How does a binder grip a surface where greasy isoleucines and tyrosines alternate with charged side chains? That is the problem posed by this site on the NTP pyrophosphohydrolase MazG putative catalytic core domain-containing protein: nonpolar surface needs covering without leaving polar groups buried and unpartnered.

Target sequence: MDLKEIQERNYQATVKRGLITAATTFDDFIDKIKEETLELIYSAEIDIRSGDIKYMFDELELSDIIITCFNMAKYYDIDIQKALEEKTLINETR

Starting binder, a nanobody: DVQLQESGGGSVQAGGSLTLSCTASGLDIILLVMGWYRQAPGKERELIATIVVGGKASYKDSVQGRFIITRDNTGDNTKSTVTLQMNRLKPEDTAVYYCNTENMITRRQTWGQGTRVTVSS

The predicted pose of the binder on its target:
């Protein structure tokens, strides 16, 4: 399953749940991104039993941040694939 | 900047208990890994317990089951207090205990001044 299909399926599921509607605002998306970011921070763990410090976090919380951004892009008709490609080229020539 | 205030410690007979406390204040407190190192005379400083903002703790094997670290964060996230409950203390636990914070992103550390713990047989 490619990222375009992941975006579409998640967007439709979110709309079906009533969590994105015609009344959804820019601030609603910003608040959701903040919420998912806090969930990632709170998922952090550290393991010192082996004598080394090992940082861990819940990769599904990281995925939730990405999915929220994909939903926002779909809602605002942003071609996120094109935007990522353009940004990648910019970063590679810095 | 992170500022640390340590308290607790002292002397106790083997089998006794002591509590250490450390309050961190400043910016980005929710990003701090907090915990204790200890240094016994003639030995290297060793990390013995850590705790993250979510309350998940990790312990070195030598203190696992005897030491309990907990963390209490203020609702505005400007301060965190960690508490180390040290139970069933042994003479081998005699050391200076240092509160430490590490920012998970920048890896910048802040050290407390140290708290002496003496366990007599």
């Amino acid at each position: 399953m490619d990222l375009k299909e992941i975006q579409e399926r998640n967007y439709q599921a979110t709309v079906k749940r009533g969590l994105i509607t015609a009344a959804t605002t820019f601030d609603d998306f910003i608040d959701k991104i903040k919420e998912e970011t806090l969930e990632l921070i709170y998922s952090a763990e550290i393991d010192i039993r082996s004598g080394d410090i090992k940082y861990m976090f819940d990769e599904l919380e990281l995925s939730d941040i990405i999915i929220t951004c994909f939903n926002m892009a779909k809602y605002y008709d942003i071609d996120i694939q094109k935007a990522l490609e353009e940004k990648t080229l910019i970063n590679e020539t810095r | 900047d992170v500022q640390l205030q340590e308290s607790g410690g002292g002397s106790v007979q083997a089998g006794g208990s002591l509590t250490l406390s450390c309050t961190a204040s400043g910016l980005d407190i929710i990003l701090l890994v907090m915990g204790w190192y200890r240094q016994a005379p003639g030995k290297e400083r060793e990390l013995i317990a850590t705790i993250v903002v979510g309350g998940k703790a990790s312990y070195k094997d030598s203190v696992q089951g005897r030491f309990i670290i907990t963390r209490d964060n203020t609702g505005d996230n400007t301060k965190s207090t960690v508490t180390l409950q040290m139970n069933r203390l042994k003479p081998e636990d005699t050391a200076v205990y240092y509160c430490n914070t590490e920012n998970m992103i920048t890896r910048r550390q802040t050290w407390g001044q140290g708290t002496r713990v003496t366990v007599s047989s």

All structures and outcomes here are computed, and none is measured. Residues are numbered sequentially along each chain, not by an antibody scheme. Each mutant is made from the best design so far, the reference, and compared with it.

## Val52→Thr

Val52 in the binder's CDR2 rests on target Ile46. What happens when a hydroxyl replaces one of its methyls?

Prediction: The change is harmless but brings no gain, so valine stays. Thr52 keeps that contact, touches target Glu45 and hydrogen-bonds to the backbone of target Ala44. The bond may only repay the cost of dehydrating the hydroxyl.

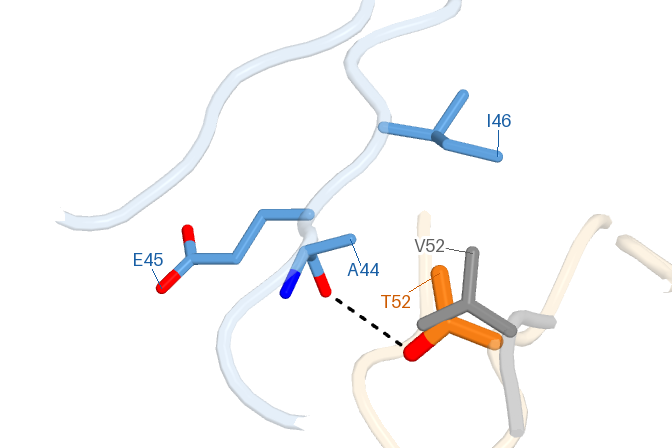
Val52→Thr, with the old side chain gray, the new one orange, and target Ala44, Glu45 and Ile46 blue. Each close-up shows one of several predicted models, with close polar atoms joined by dashes; the text follows the consensus of the predictions, so the two can differ.

## Ile29→Phe

Ile29 in CDR1 has no lasting contact with the target. Does an aromatic ring here matter?

Prediction: The mutant is a poorer predicted binder, with no reliable placement on the target. Contacts do not explain why.

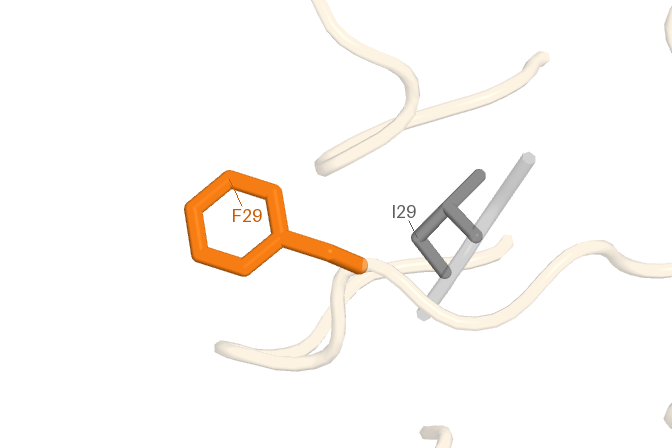
Ile29→Phe overlaid on the reference pose, with no target residue near enough to draw.

## Glu102→Gln

Glu102 in CDR3 hydrogen-bonds to target Tyr55. Can a neutral amide stand in for its carboxylate?

Prediction: The change is computed to be strongly unfavorable, and the pose becomes uncertain. This reference may depend on a strong hydrogen bond to the tyrosine, and glutamine is a weaker acceptor.

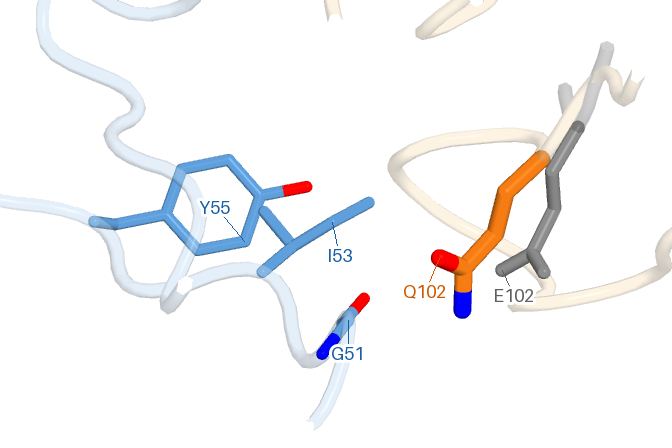
Glu102→Gln beside target Gly51, Ile53 and Tyr55.

## Ser58→Pro

Ser58 in CDR2 hydrogen-bonds to the backbone of target Ile48. What does proline do here?

Prediction: The modelled interface deteriorates sharply, and no dependable pose emerges. Proline has neither a hydroxyl nor a backbone NH, and its ring restricts the chain, so it probably disrupts the pairing.

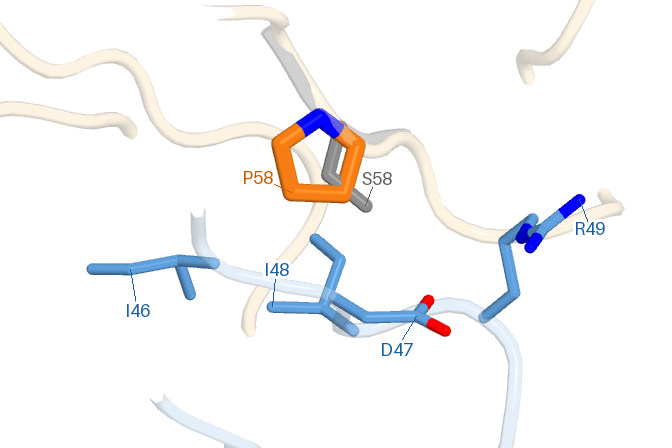
Ser58→Pro overlaid on the reference pose, with target Ile46, Asp47, Ile48 and Arg49.

## Val52→Tyr

Binder Val52 meets target Ile46 with a small side chain. How does a much larger one fare?

Prediction: Tyrosine is predicted to be very harmful. The binder cannot be placed with confidence, perhaps because the rigid ring is too bulky for the space.

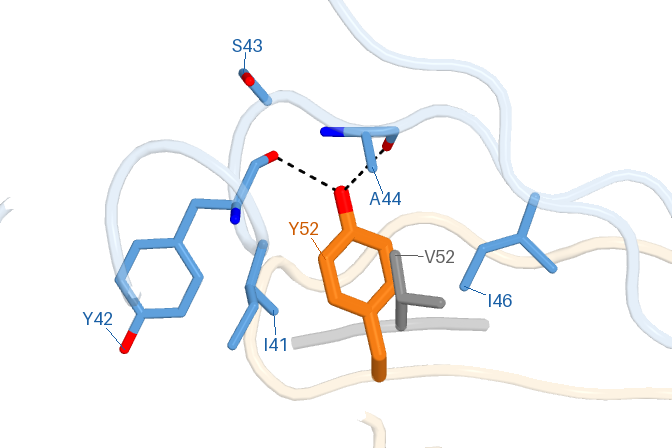
Val52→Tyr with target Ile41, Tyr42, Ser43, Ala44 and Ile46.

## Tyr59→Phe

Tyr59 in CDR2 only grazes target Ile48 and Arg49. What follows from removing its hydroxyl?

Prediction: Expected binding is about the same, and the reference stands. Phe59 brushes the same residues, suggesting that the hydroxyl contributes little.

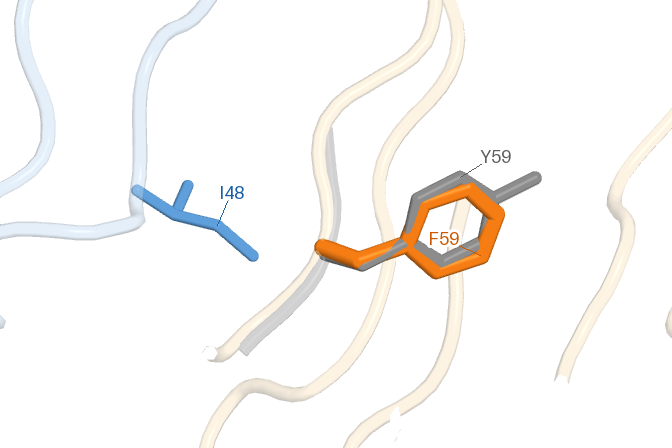
Tyr59→Phe near target Ile48.

## Thr50→Lys

Thr50 in CDR2 lies against target Ile48. How does a long, charged residue suit that spot?

Prediction: The modelled interface improves, and Lys50 joins the reference. It contacts target Ile46 and Ile48, binder Ser58 now packs against both, and binder Val52 reaches target Ala44. Lysine's methylene chain probably covers the isoleucines while its charge stays in water.

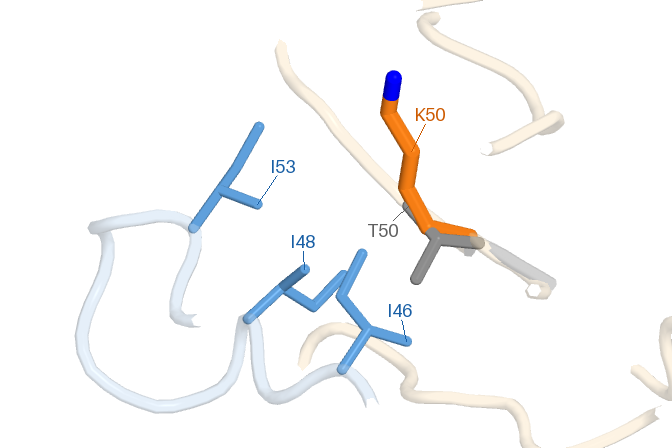
Thr50→Lys with target Ile46, Ile48 and Ile53.

## Lys56→Glu

Lys56 in CDR2 lies along target Glu45, its salt-bridge partner in the starting design. What if its charge is reversed?

Prediction: This mutant is a far poorer predicted binder, with no trustworthy pose. Repulsion between neighboring carboxylates is the likely cause.

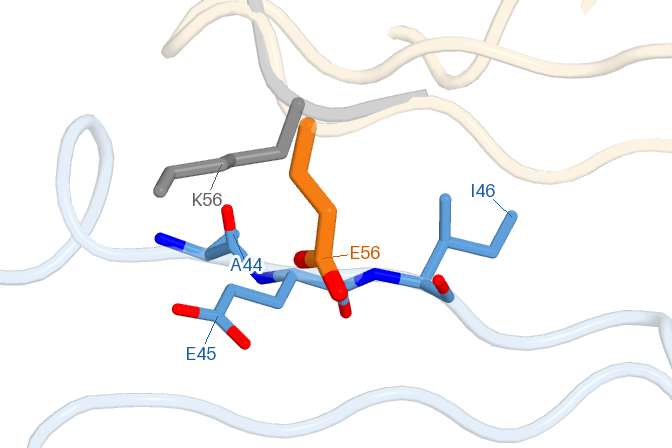
Lys56→Glu overlaid on the reference pose, with target Ala44, Glu45 and Ile46.

## Gly54→Asp

Gly54 in CDR2 scarcely reaches target Tyr42. What does giving it a side chain do?

Prediction: Aspartate is predicted to diminish binding. It presses against the tyrosine, but binder Val52 loses target Ala44. The loop may need glycine's flexibility to seat itself.

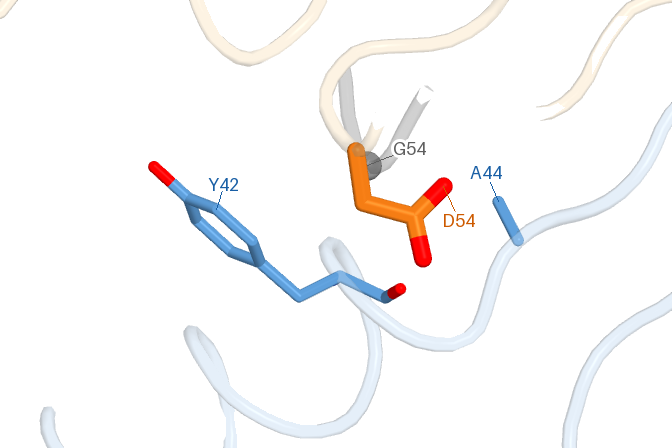
Gly54→Asp beside target Tyr42 and Ala44.

## Val53→Ala

Val53 in CDR2 now touches target Ile41 and Tyr42. Is a single methyl enough here?

Prediction: The change is computed to be unfavorable. Ala53 only skims target Tyr42, and binder Val52 again loses target Ala44. Valine's branches probably supply useful nonpolar cover for the target helix.

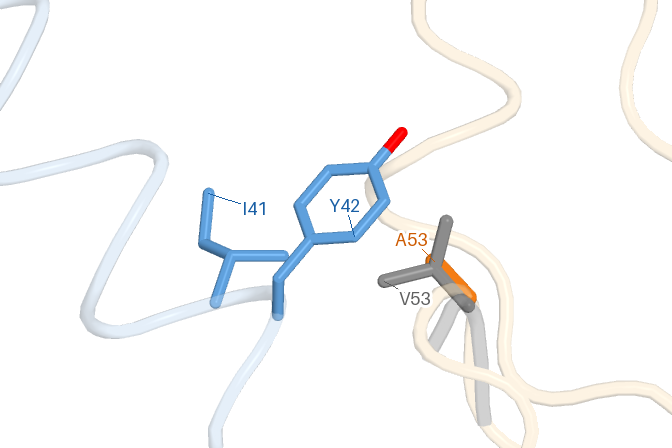
Val53→Ala facing target Ile41 and Tyr42.

## Val52→Leu

In the reference, binder Val52 contacts target Ala44 and Ile46. What does one more carbon do?

Prediction: Leucine is predicted to boost binding and is carried forward. It keeps both contacts and adds target Glu45 and Tyr55, although binder Leu47 loses target Ile53 and binder Val53 loses target Ile41. Leucine seems to fill space that valine and threonine leave open, without tyrosine's bulk.

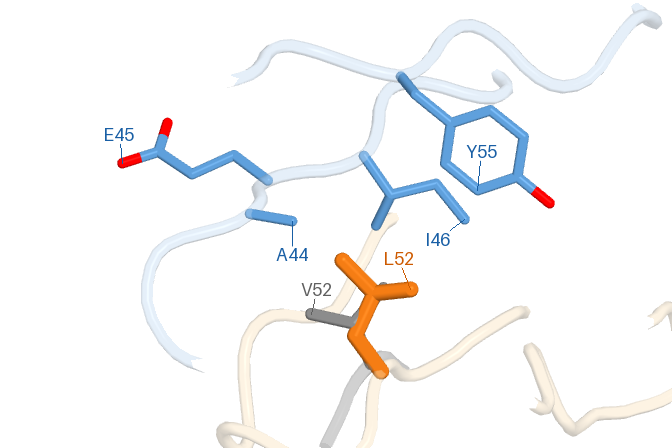
Val52→Leu among target Ala44, Glu45, Ile46 and Tyr55.

## Glu102→Ile

Binder Glu102 still hydrogen-bonds to target Tyr55. Could a nonpolar side chain serve that aromatic neighbor instead?

Prediction: Modelled binding diminishes greatly, and the binder's placement is uncertain. Isoleucine's side chain cannot hydrogen-bond, which again suggests that the tyrosine needs a good polar partner.

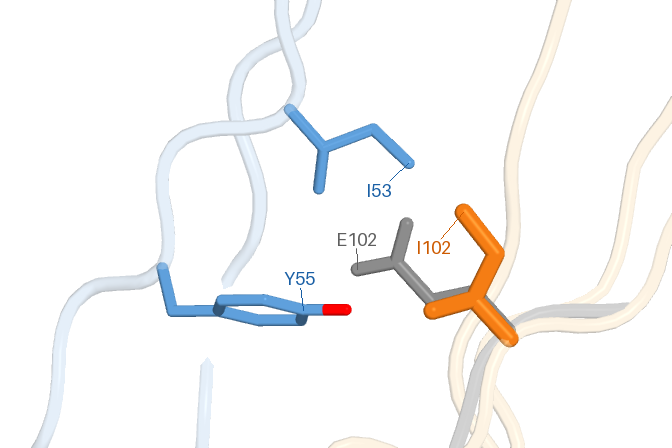
Glu102→Ile overlaid on the reference pose, with target Ile53 and Tyr55.

## Leu31→Asn

Leu31 in CDR1 sits against target Ile41. How does a polar residue of similar size compare?

Prediction: The modelled interface deteriorates. Asn31 hardly meets the isoleucine, and the bond from binder Glu102 to target Tyr55 disappears. An amide is probably a poor match for this hydrocarbon patch.

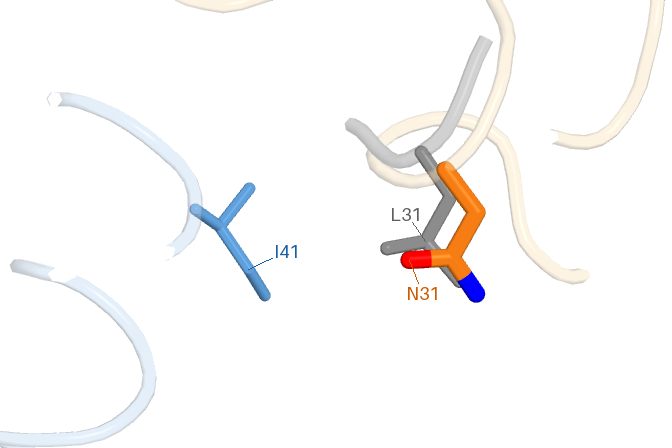
Leu31→Asn next to target Ile41.

## Ile30→Met

Ile30 in CDR1 lightly brushes target Leu38, Ile41 and Tyr42. What comes of a longer, unbranched chain?

Prediction: Methionine is predicted to be harmful. It settles against target Leu38, but binder Glu102 loses its bond to target Tyr55. The new contact may shift the binder at that bond's expense.

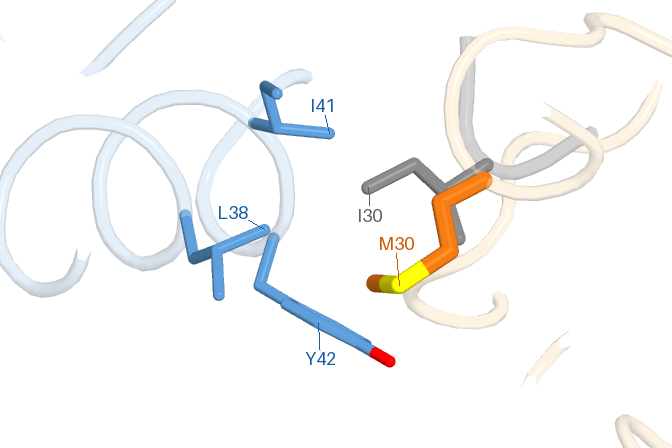
Ile30→Met with target Leu38, Ile41 and Tyr42.

## Ile30→Pro

Given binder Ile30's light touch on that helix, what about a compact, rigid proline?

Prediction: The mutant is a poorer predicted binder. Pro30 grazes target Leu38 and Ile41, binder Lys50 loses target Ile46, and binder Glu102 no longer bonds to target Tyr55. Both changes here suggest that isoleucine helps position the binder.

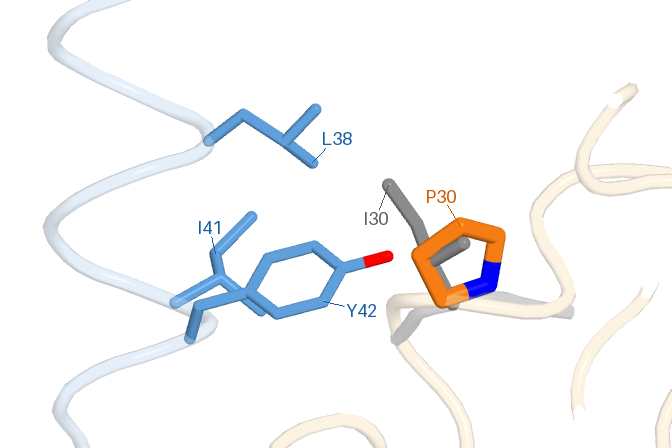
Ile30→Pro with target Leu38, Ile41 and Tyr42.

## Val33→Ser

Val33 in CDR1 leans on target Tyr55. What happens when it becomes smaller and polar?

Prediction: The change is computed to be favorable, and Ser33 enters the reference. Serine still touches the tyrosine and now hydrogen-bonds to it, the likely source of the gain. Elsewhere, binder Ile30, Leu47 and Glu102 gain packing against target Ile41, Ile53 and Tyr55, respectively.

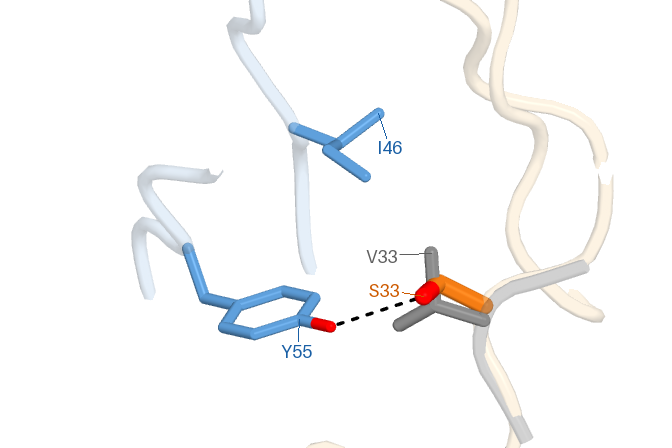
Val33→Ser beside target Ile46 and Tyr55.

## Glu102→Thr

Binder Glu102 now both packs against and hydrogen-bonds to target Tyr55. Can a short threonine take its place?

Prediction: The change is predicted to be harmless but no better, so glutamate stays. Thr102 contacts target Ile53 instead, while binder Ile30 loses target Ile41 and binder Met104 loses target Ile41 and Ala44. Ser33 may now satisfy the tyrosine, but glutamine and isoleucine are tested only without Ser33, so this remains an inference.

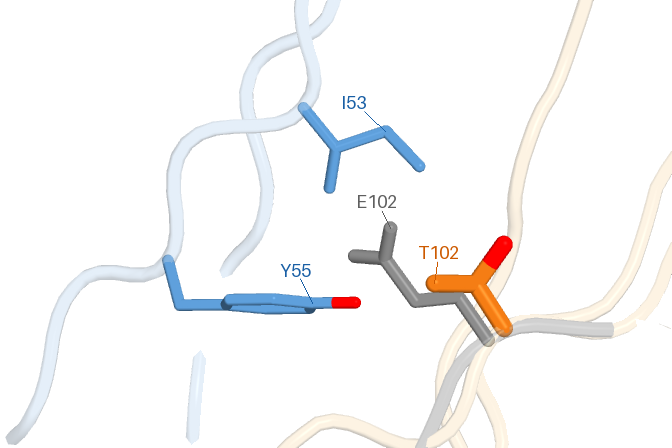
Glu102→Thr with target Ile53 and Tyr55.

## Leu52→Tyr

Binder Leu52 nestles among target Ala44, Glu45, Ile46 and Tyr55. How does tyrosine fare in these altered surroundings?

Prediction: The modelled interface deteriorates severely. Tyr52 trades target Glu45 for Ile41, whose backbone it hydrogen-bonds, and other contacts appear, including a bond from binder Ile30's backbone to target Tyr42. Yet binder Ile30 and Leu31 lose target Ile41, and binder Ser33 loses its bond to target Tyr55. The ring probably displaces CDR1.

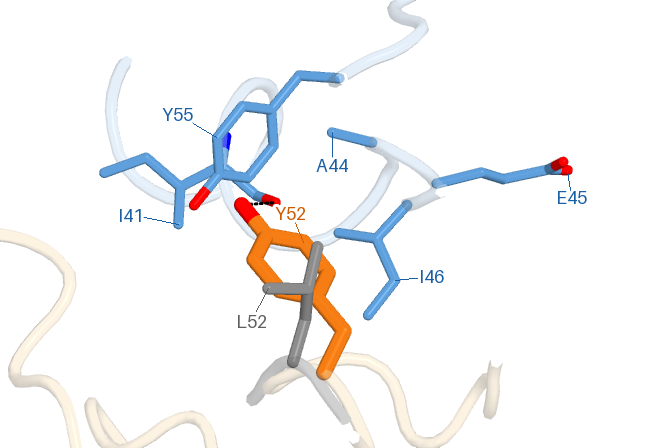
Leu52→Tyr among target Ile41, Ala44, Glu45, Ile46 and Tyr55.

## What does this target want?

The best design carries Val33→Ser, Thr50→Lys and Val52→Leu. It is a far better predicted binder than the start, with moderate confidence in its modelled interface.

Final sequence: DVQLQESGGGSVQAGGSLTLSCTASGLDIILLSMGWYRQAPGKERELIAKILVGGKASYKDSVQGRFIITRDNTGDNTKSTVTLQMNRLKPEDTAVYYCNTENMITRRQTWGQGTRVTVSS

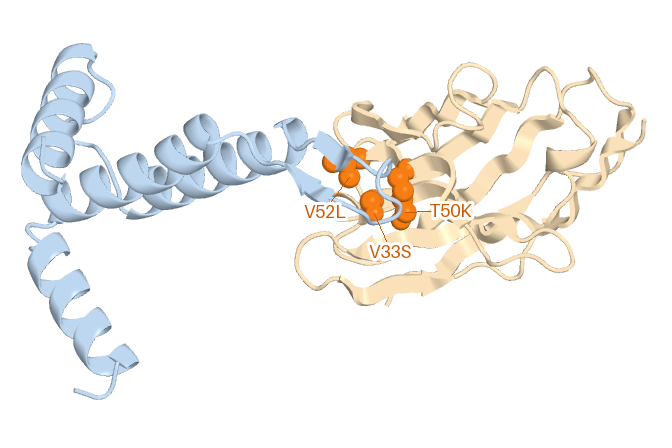
The final complex, with the target pale blue, the binder pale orange and the side chains that differ from the start as orange spheres.

The predictions favor aliphatic cover for the target's nonpolar residues. Binder Ile30, Leu31 and Val53 cover the helix at target Ile41 and Tyr42, while framework Leu47 and the long chain of binder Lys50 cover target Ile46, Ile48 and Ile53. Binder Leu52, the best size tried there, and Met104 each bridge target Ala44 and Tyr55.

They also favor well-placed polar groups: binder Ser58 for the backbone of target Ile48, binder Lys56 beside target Glu45, and binder Ser33 and Glu102 for target Tyr55, with Thr102 tolerated alongside Ser33.

On the binder, they argue against tyrosine at 52, proline at 58, acids at 54 or 56, a trimmed 53, an amide at 31, and glutamine or isoleucine at 102, at least without Ser33. They also favor keeping Ile29 and Ile30, however little these touch the target at first.